A β-sheet surface that mixes nonpolar side chains with charged ones poses a twofold problem: a binder must cover the oily patches without stranding the charges beside them. The target here, a YopX protein domain-containing protein from Brumimicrobium, presented such a surface to an 87-residue helical minibinder. All structures and binding effects described below came from computation, not experiment.

Target sequence: MILTIFILSRISLIMNRKYTGKYHDVDQNDIPFSVQFSMNVVFDSKMIFKGKVWEEVFSKKTDKFLSVKGFIDEDHISFIKQYPCFFSSDINGELIIDCSKPGHEVIYDGYWNEEKGIWEGEWEVEGETNLLGTDDVISDIYTGDFEMKMD

Starting binder sequence: GAFAALLYEIEVIAERSDDPETRAMLARAARVVLRVRAGDTTGLSEEQLEAVRFLLERVRTPEGRRLYRRDPREFLRAAAIIAEGAR

Each mutant was built on and compared with the template, the best binder so far. The starting template had no reliably modelled binding position. Residues belong to the binder unless assigned to the target.

## Mutant 1: R16L, R69K

R16L in helix 1 and R69K in helix 4 were together predicted to diminish binding. The pair removed one positive charge and shortened another basic side chain, but neither design docked reliably, so contacts offered no explanation.

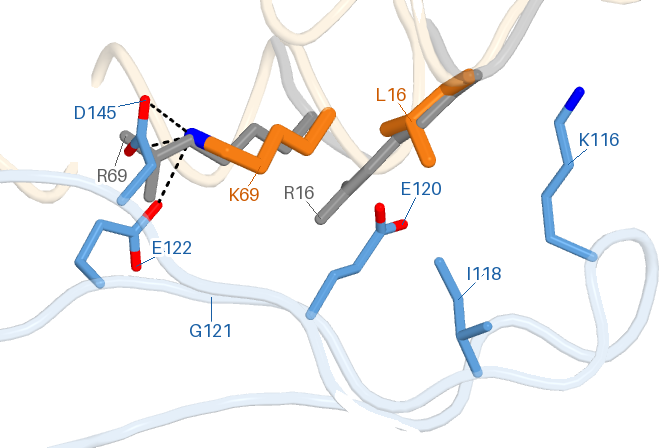
R16L and R69K near target K116, E120 and E122, with the old binder overlaid on the new pose (old side chains gray, new orange, target residues blue). These views use one predicted model apiece and draw its polar contacts as dashes; a bond that most other predictions lack is treated as absent in the text.

## Mutant 2: E15M, R16E

With E15M and R16E in helix 1, the modelled interaction got weaker. One acid became nonpolar and its neighbour reversed charge, while the binder's placement remained uncertain.

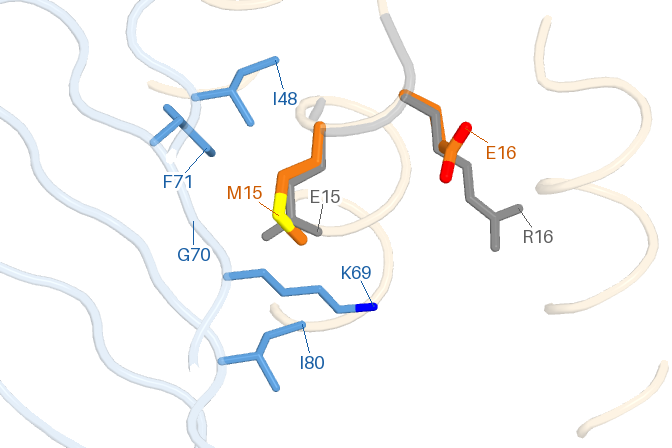
E15M and R16E near target I48, K69 and F71, with the old binder overlaid.

## Mutant 3: A2V, A5G, R70I

Combining A2V in the N-terminal loop, A5G in helix 1 and R70I in helix 4 diminished predicted binding. Glycine and β-branched residues generally suit helices poorly, although no dependable complex emerged to support that explanation.

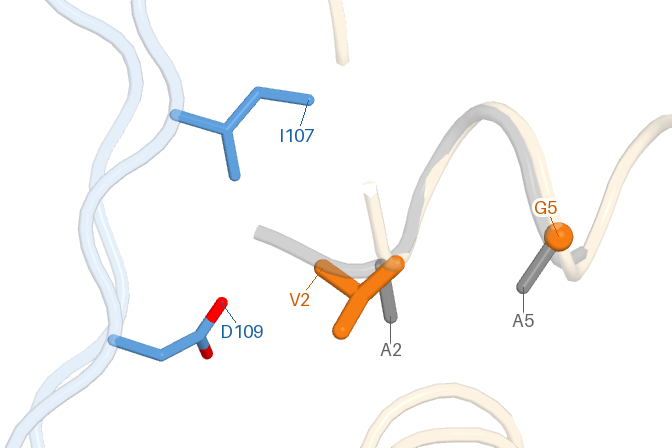
A2V and A5G near target I107 and D109, with the old binder overlaid.

## Mutant 4: R65T

R65T, in helix 4, weakened the modelled interaction. Threonine lacks arginine's reach and charge, but with both designs poorly placed, no particular lost contact could be identified.

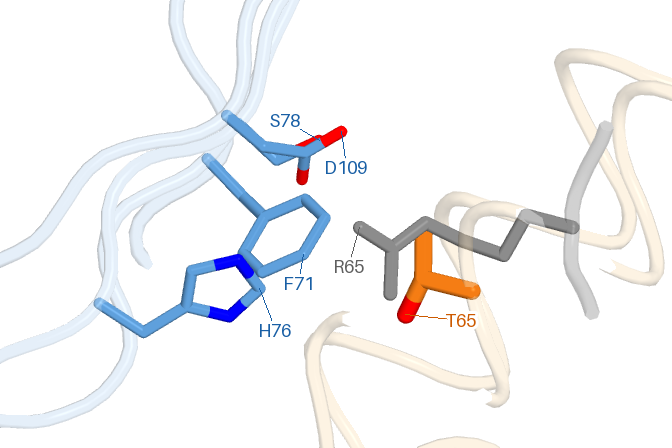
R65T near target F71, H76 and D109.

## Mutant 5: L7F, A80G

L7F in helix 1 and A80G in helix 5 were predicted to boost binding greatly. A defined complex appeared, in which F7 lay against target K46, whose hydrocarbon stem can accommodate nonpolar partners. G80 made no persistent target contact, though an indirect effect was possible. Neither mutation could be credited alone, and both entered the template.

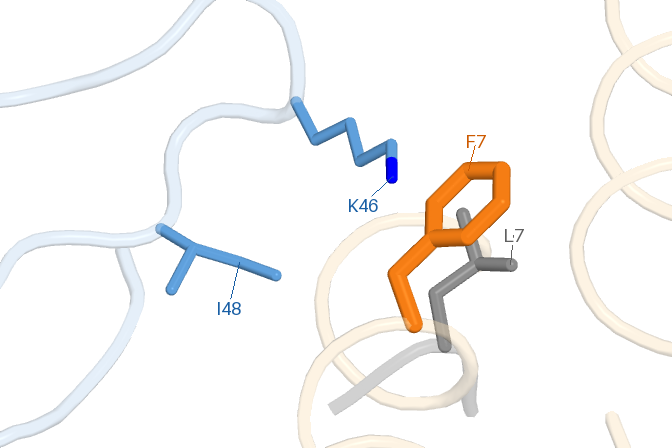
L7F beside target K46 and I48.

## Mutant 6: F3M, Y8W, R70P

The modelled interaction became much weaker with F3M and Y8W in helix 1 plus R70P in helix 4. F3 had only grazed target D73, but Y8 had covered target I48, K69, G70 and F71 and hydrogen-bonded to the K69 backbone. R70 had formed a salt bridge with target E126. The mutant no longer docked reliably, perhaps because tryptophan fitted poorly or proline disturbed the helix.

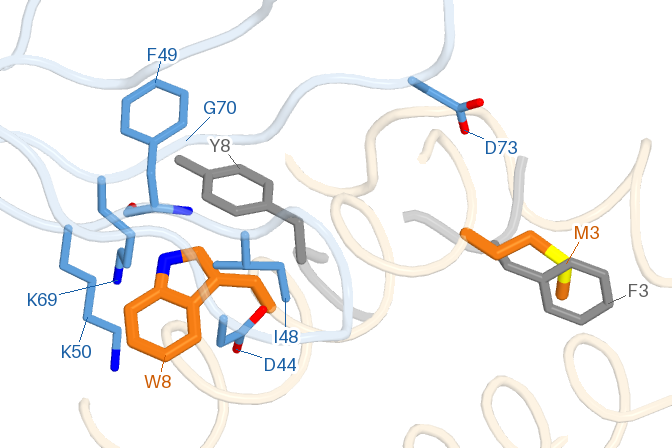
F3M and Y8W near target I48, K69 and D73, overlaid on the template's pose.

## Mutant 7: G1S, A2G, F7L

G1S and A2G in the N-terminal loop, with the reversion F7L in helix 1, gave a large predicted boost to binding. Positions 1 and 2 had merely brushed target D73. Now S1 hydrogen-bonded to D73 and made a backbone hydrogen bond with target E74, while G2 and A5 made backbone hydrogen bonds with D73. Exposed amides at the start of a helix are natural partners for a carboxylate, which may explain the gain.

L7 still rested on target K46, so that contact needed no aromatic ring, and E11 gained a salt bridge to the same lysine. All three mutations were carried forward, their separate contributions unresolved.

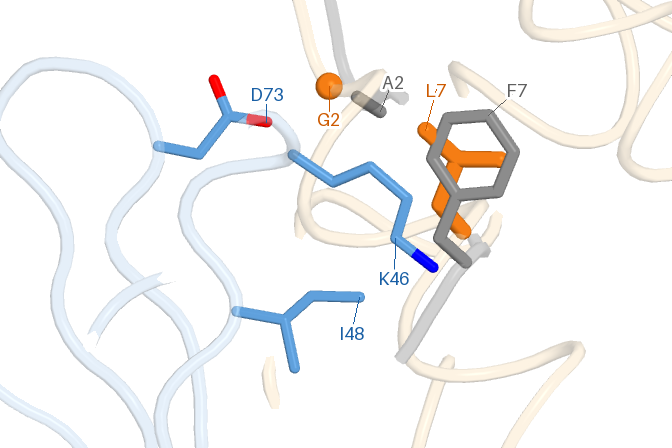
A2G and F7L with target K46, I48 and D73.

## Mutant 8: L7Y, R66H

Pairing L7Y in helix 1 with R66H in helix 4 sharply diminished predicted binding. Y7 kept the contact with target K46, whereas H66 exchanged a salt bridge to target E124 for packing against target I107. Shorter and mostly neutral, histidine was plausibly a poor partner for the acid, though tyrosine may also have contributed.

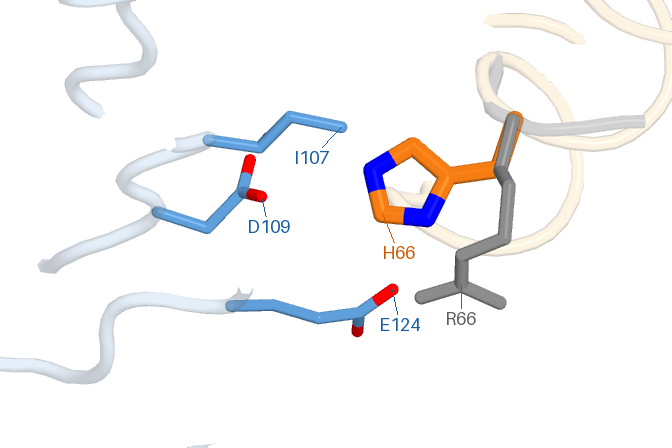
R66H with target I107, D109 and E124.

## Mutant 9: Y8P, R65E

Y8P in helix 1 and R65E in helix 4 made the modelled interaction far weaker, and the binder lost its defined placement. R65 had packed against target F71, hydrogen-bonded to target H76 and formed a salt bridge with target D109. Glutamate there would be expected to repel D109, while proline removed the broadly packed Y8 ring and could distort helix 1.

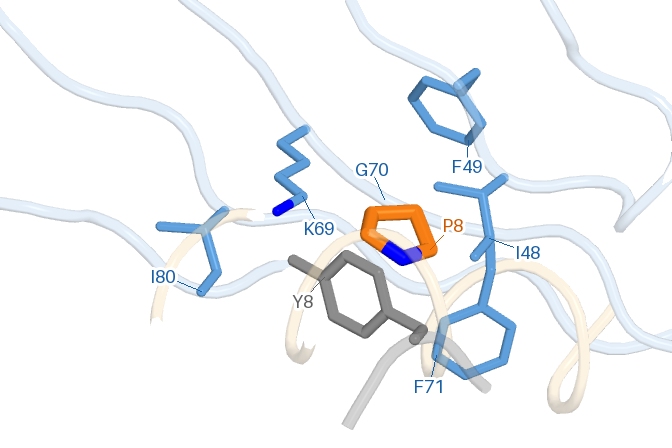
Y8P near target I48, K69 and F71, overlaid on the template's pose.

## Mutant 10: A4F

A4F alone, in helix 1, was predicted to diminish binding severely. A4 had nestled against target F71 and D73, with a backbone hydrogen bond to the latter. The mutant had no dependable docking position, suggesting that this close approach left no room for a phenyl ring.

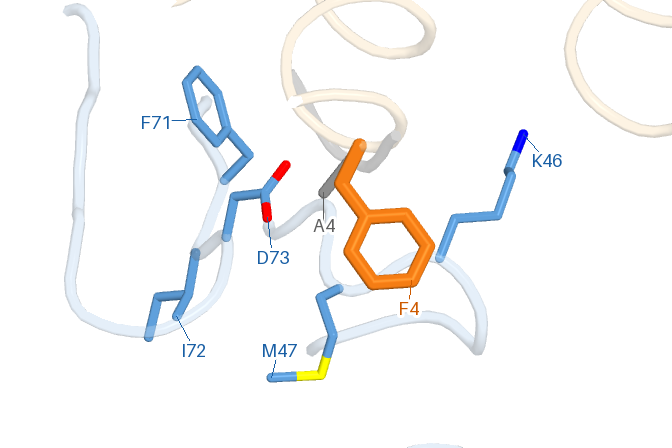
A4F near target F71, I72 and D73.

## Mutant 11: R16Y, R65K

Predicted binding fell steeply with R16Y in helix 1 and R65K in helix 4, and placement became uncertain. Tyrosine could not replace the salt bridge from R16 to target E105. Lysine preserved the charge at position 65 but lacked the flat, multiply hydrogen-bonding group that probably helped arginine engage target F71, H76 and D109 together. Either loss could have been responsible.

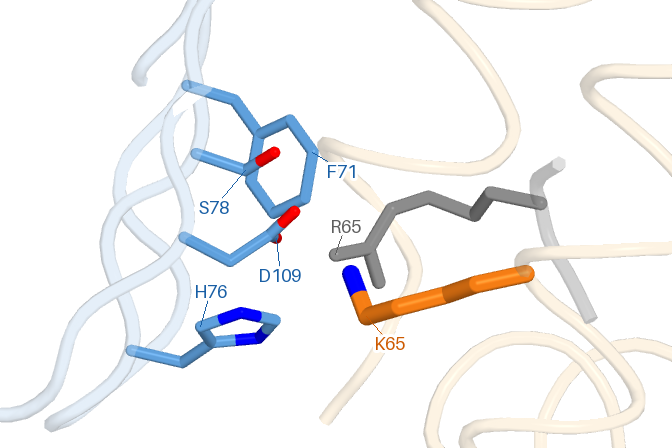
R65K near target F71, H76 and D109, overlaid on the template's pose.

## Mutant 12: L7M

The modelled interaction got weaker with L7M in helix 1. Both side chains packed against target K46, so the contacts did not explain the difference. Methionine's greater flexibility may have carried a cost.

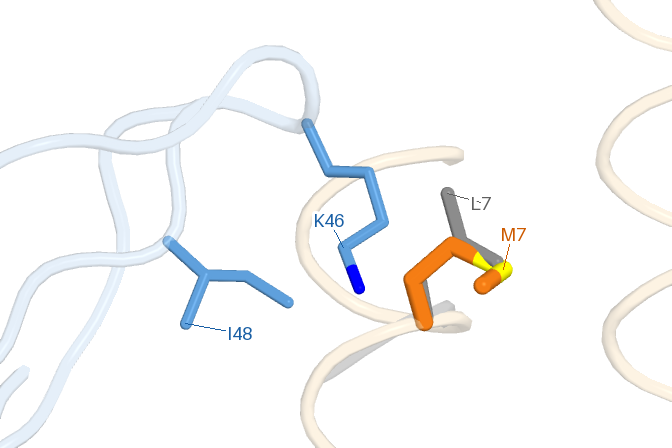
L7M beside target K46 and I48.

## Mutant 13: V12L

V12L, in helix 1, was predicted to boost binding. Valine had made no lasting target contact, whereas the longer leucine reached target I80. The extra nonpolar packing probably accounted for the gain, perhaps helped by leucine's preference for helices. This mutant became the template.

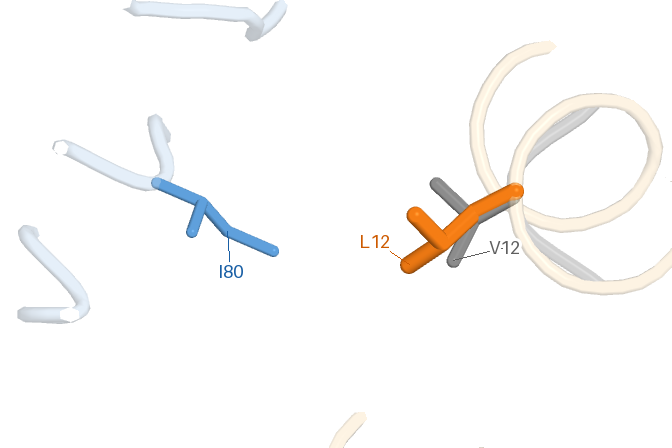
V12L beside target I80.

## Mutant 14: R65Y, R69N

R65Y and R69N, both in helix 4, greatly weakened the modelled interaction and left no reliable complex. R69 had only skimmed target I80 and I107, so the likelier cause was position 65, where tyrosine could not keep the salt bridge to target D109. The two effects were not separated.

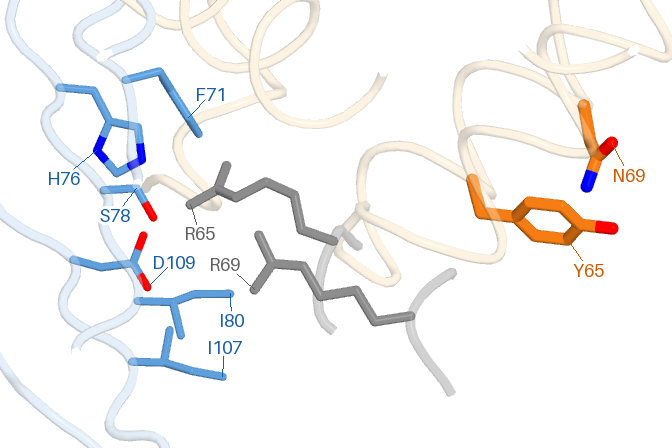
R65Y and R69N near target F71, I107 and D109, overlaid on the template's pose.

## Mutant 15: R70K

R70K, in helix 4, left predicted binding essentially unchanged. Lysine formed a salt bridge with target E126, which arginine had scarcely reached in this template. Such a pair may gain little over contact with water, and the template kept R70.

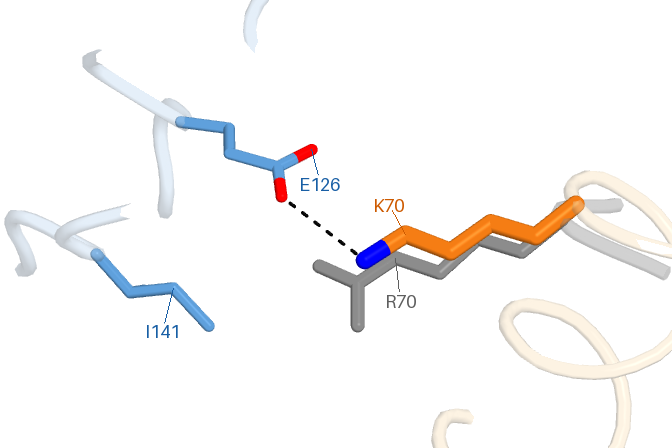
R70K with target E126 and I141.

## Mutant 16: Y8M

Y8M, in helix 1, diminished predicted binding. Methionine retained packing against target I48, K69, G70 and F71 and added I80, but lost the hydrogen bond to the K69 backbone. Hydrogen bonds from A5 to target D73 and from R65 to target H76 also disappeared, suggesting that tyrosine helped seat both helices.

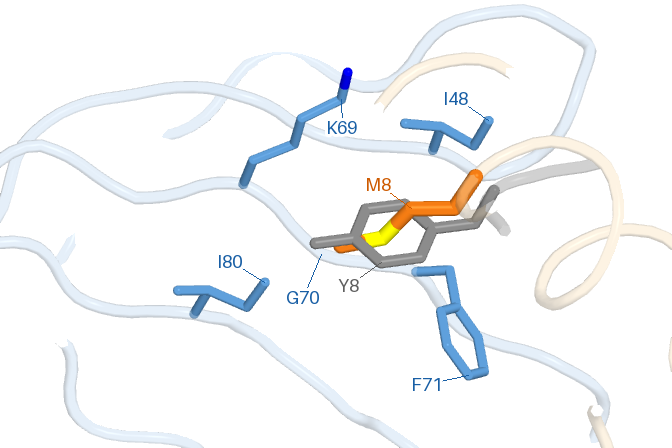
Y8M among target I48, K69, F71 and I80.

## Mutant 17: E15I, R69M, R70Q

With E15I in helix 1 and R69M and R70Q in helix 4, the modelled interaction grew far weaker and docking became unreliable. Isoleucine removed the salt bridge from E15 to target K69. Both arginines had made only marginal contacts, but their charge might still have mattered near this acid-rich sheet.

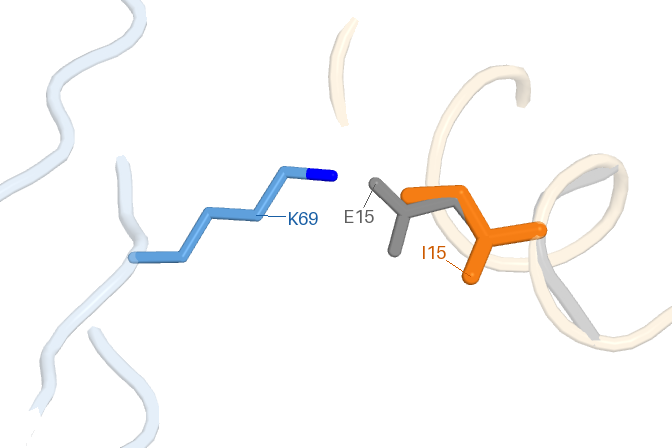
E15I near target K69, overlaid on the template's pose.

## Mutant 18: A4M, A5Y, R65S

A4M and A5Y in helix 1, combined with R65S in helix 4, were predicted to diminish binding drastically. Both alanines had lain against target F71 with backbone hydrogen bonds to target D73, where larger groups probably crowded the surface. Serine also lacked the reach and charge of R65. No defined complex remained to distinguish these causes.

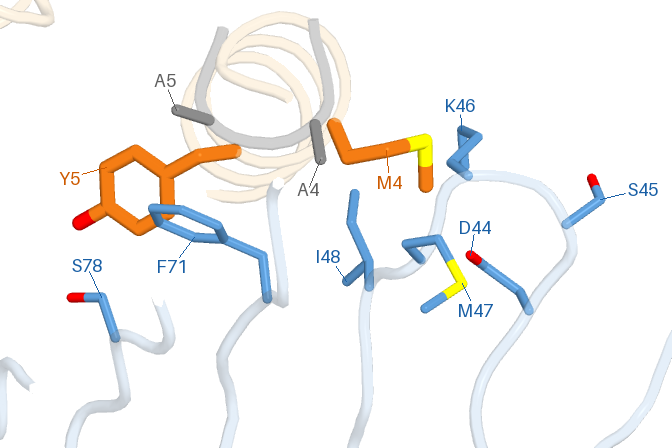
A4M and A5Y near target K46, I48 and F71, overlaid on the template's pose.

## What the target favors

The best design overall was mutant 13, which carried G1S, A2G, V12L and A80G. Its interface was confidently modelled, and its predicted binding was far stronger than at the start.

Final binder sequence: SGFAALLYEIELIAERSDDPETRAMLARAARVVLRVRAGDTTGLSEEQLEAVRFLLERVRTPEGRRLYRRDPREFLRAAGIIAEGAR

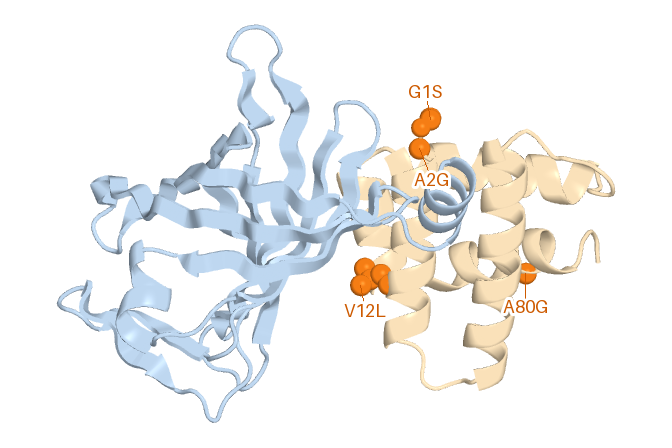
The final complex, with the target pale blue, the binder pale orange and side chains differing from the start as orange spheres.

The predictions favored an N-terminus that approached target D73 closely, with serine at position 1, backbone hydrogen bonds from positions 2 to 5, and small side chains at 4 and 5. Tyrosine at position 8 combined packing around target I48 and F71 with a hydrogen bond to the target backbone. Leucine suited position 7 against target K46, which L34 also touched, and position 12 against target I80.

Complementary charges surrounded this centre. E11 paired with target K46 and K69, despite lying near the like-charged target D44, and E15 also paired with K69. R16, R65 and R66 met target E105, D109 and E124, respectively, while position 70 accepted either arginine or lysine. Every mutant replacing R65 fared worse, although only R65T tested that position alone, before a defined complex existed.

The predictions argued against bulk at position 4 and methionine at 7 or 8. Less directly, since these changes came in combinations, they disfavored introducing proline into the contacting helices or removing the charged partners at positions 15, 16, 65 and 66.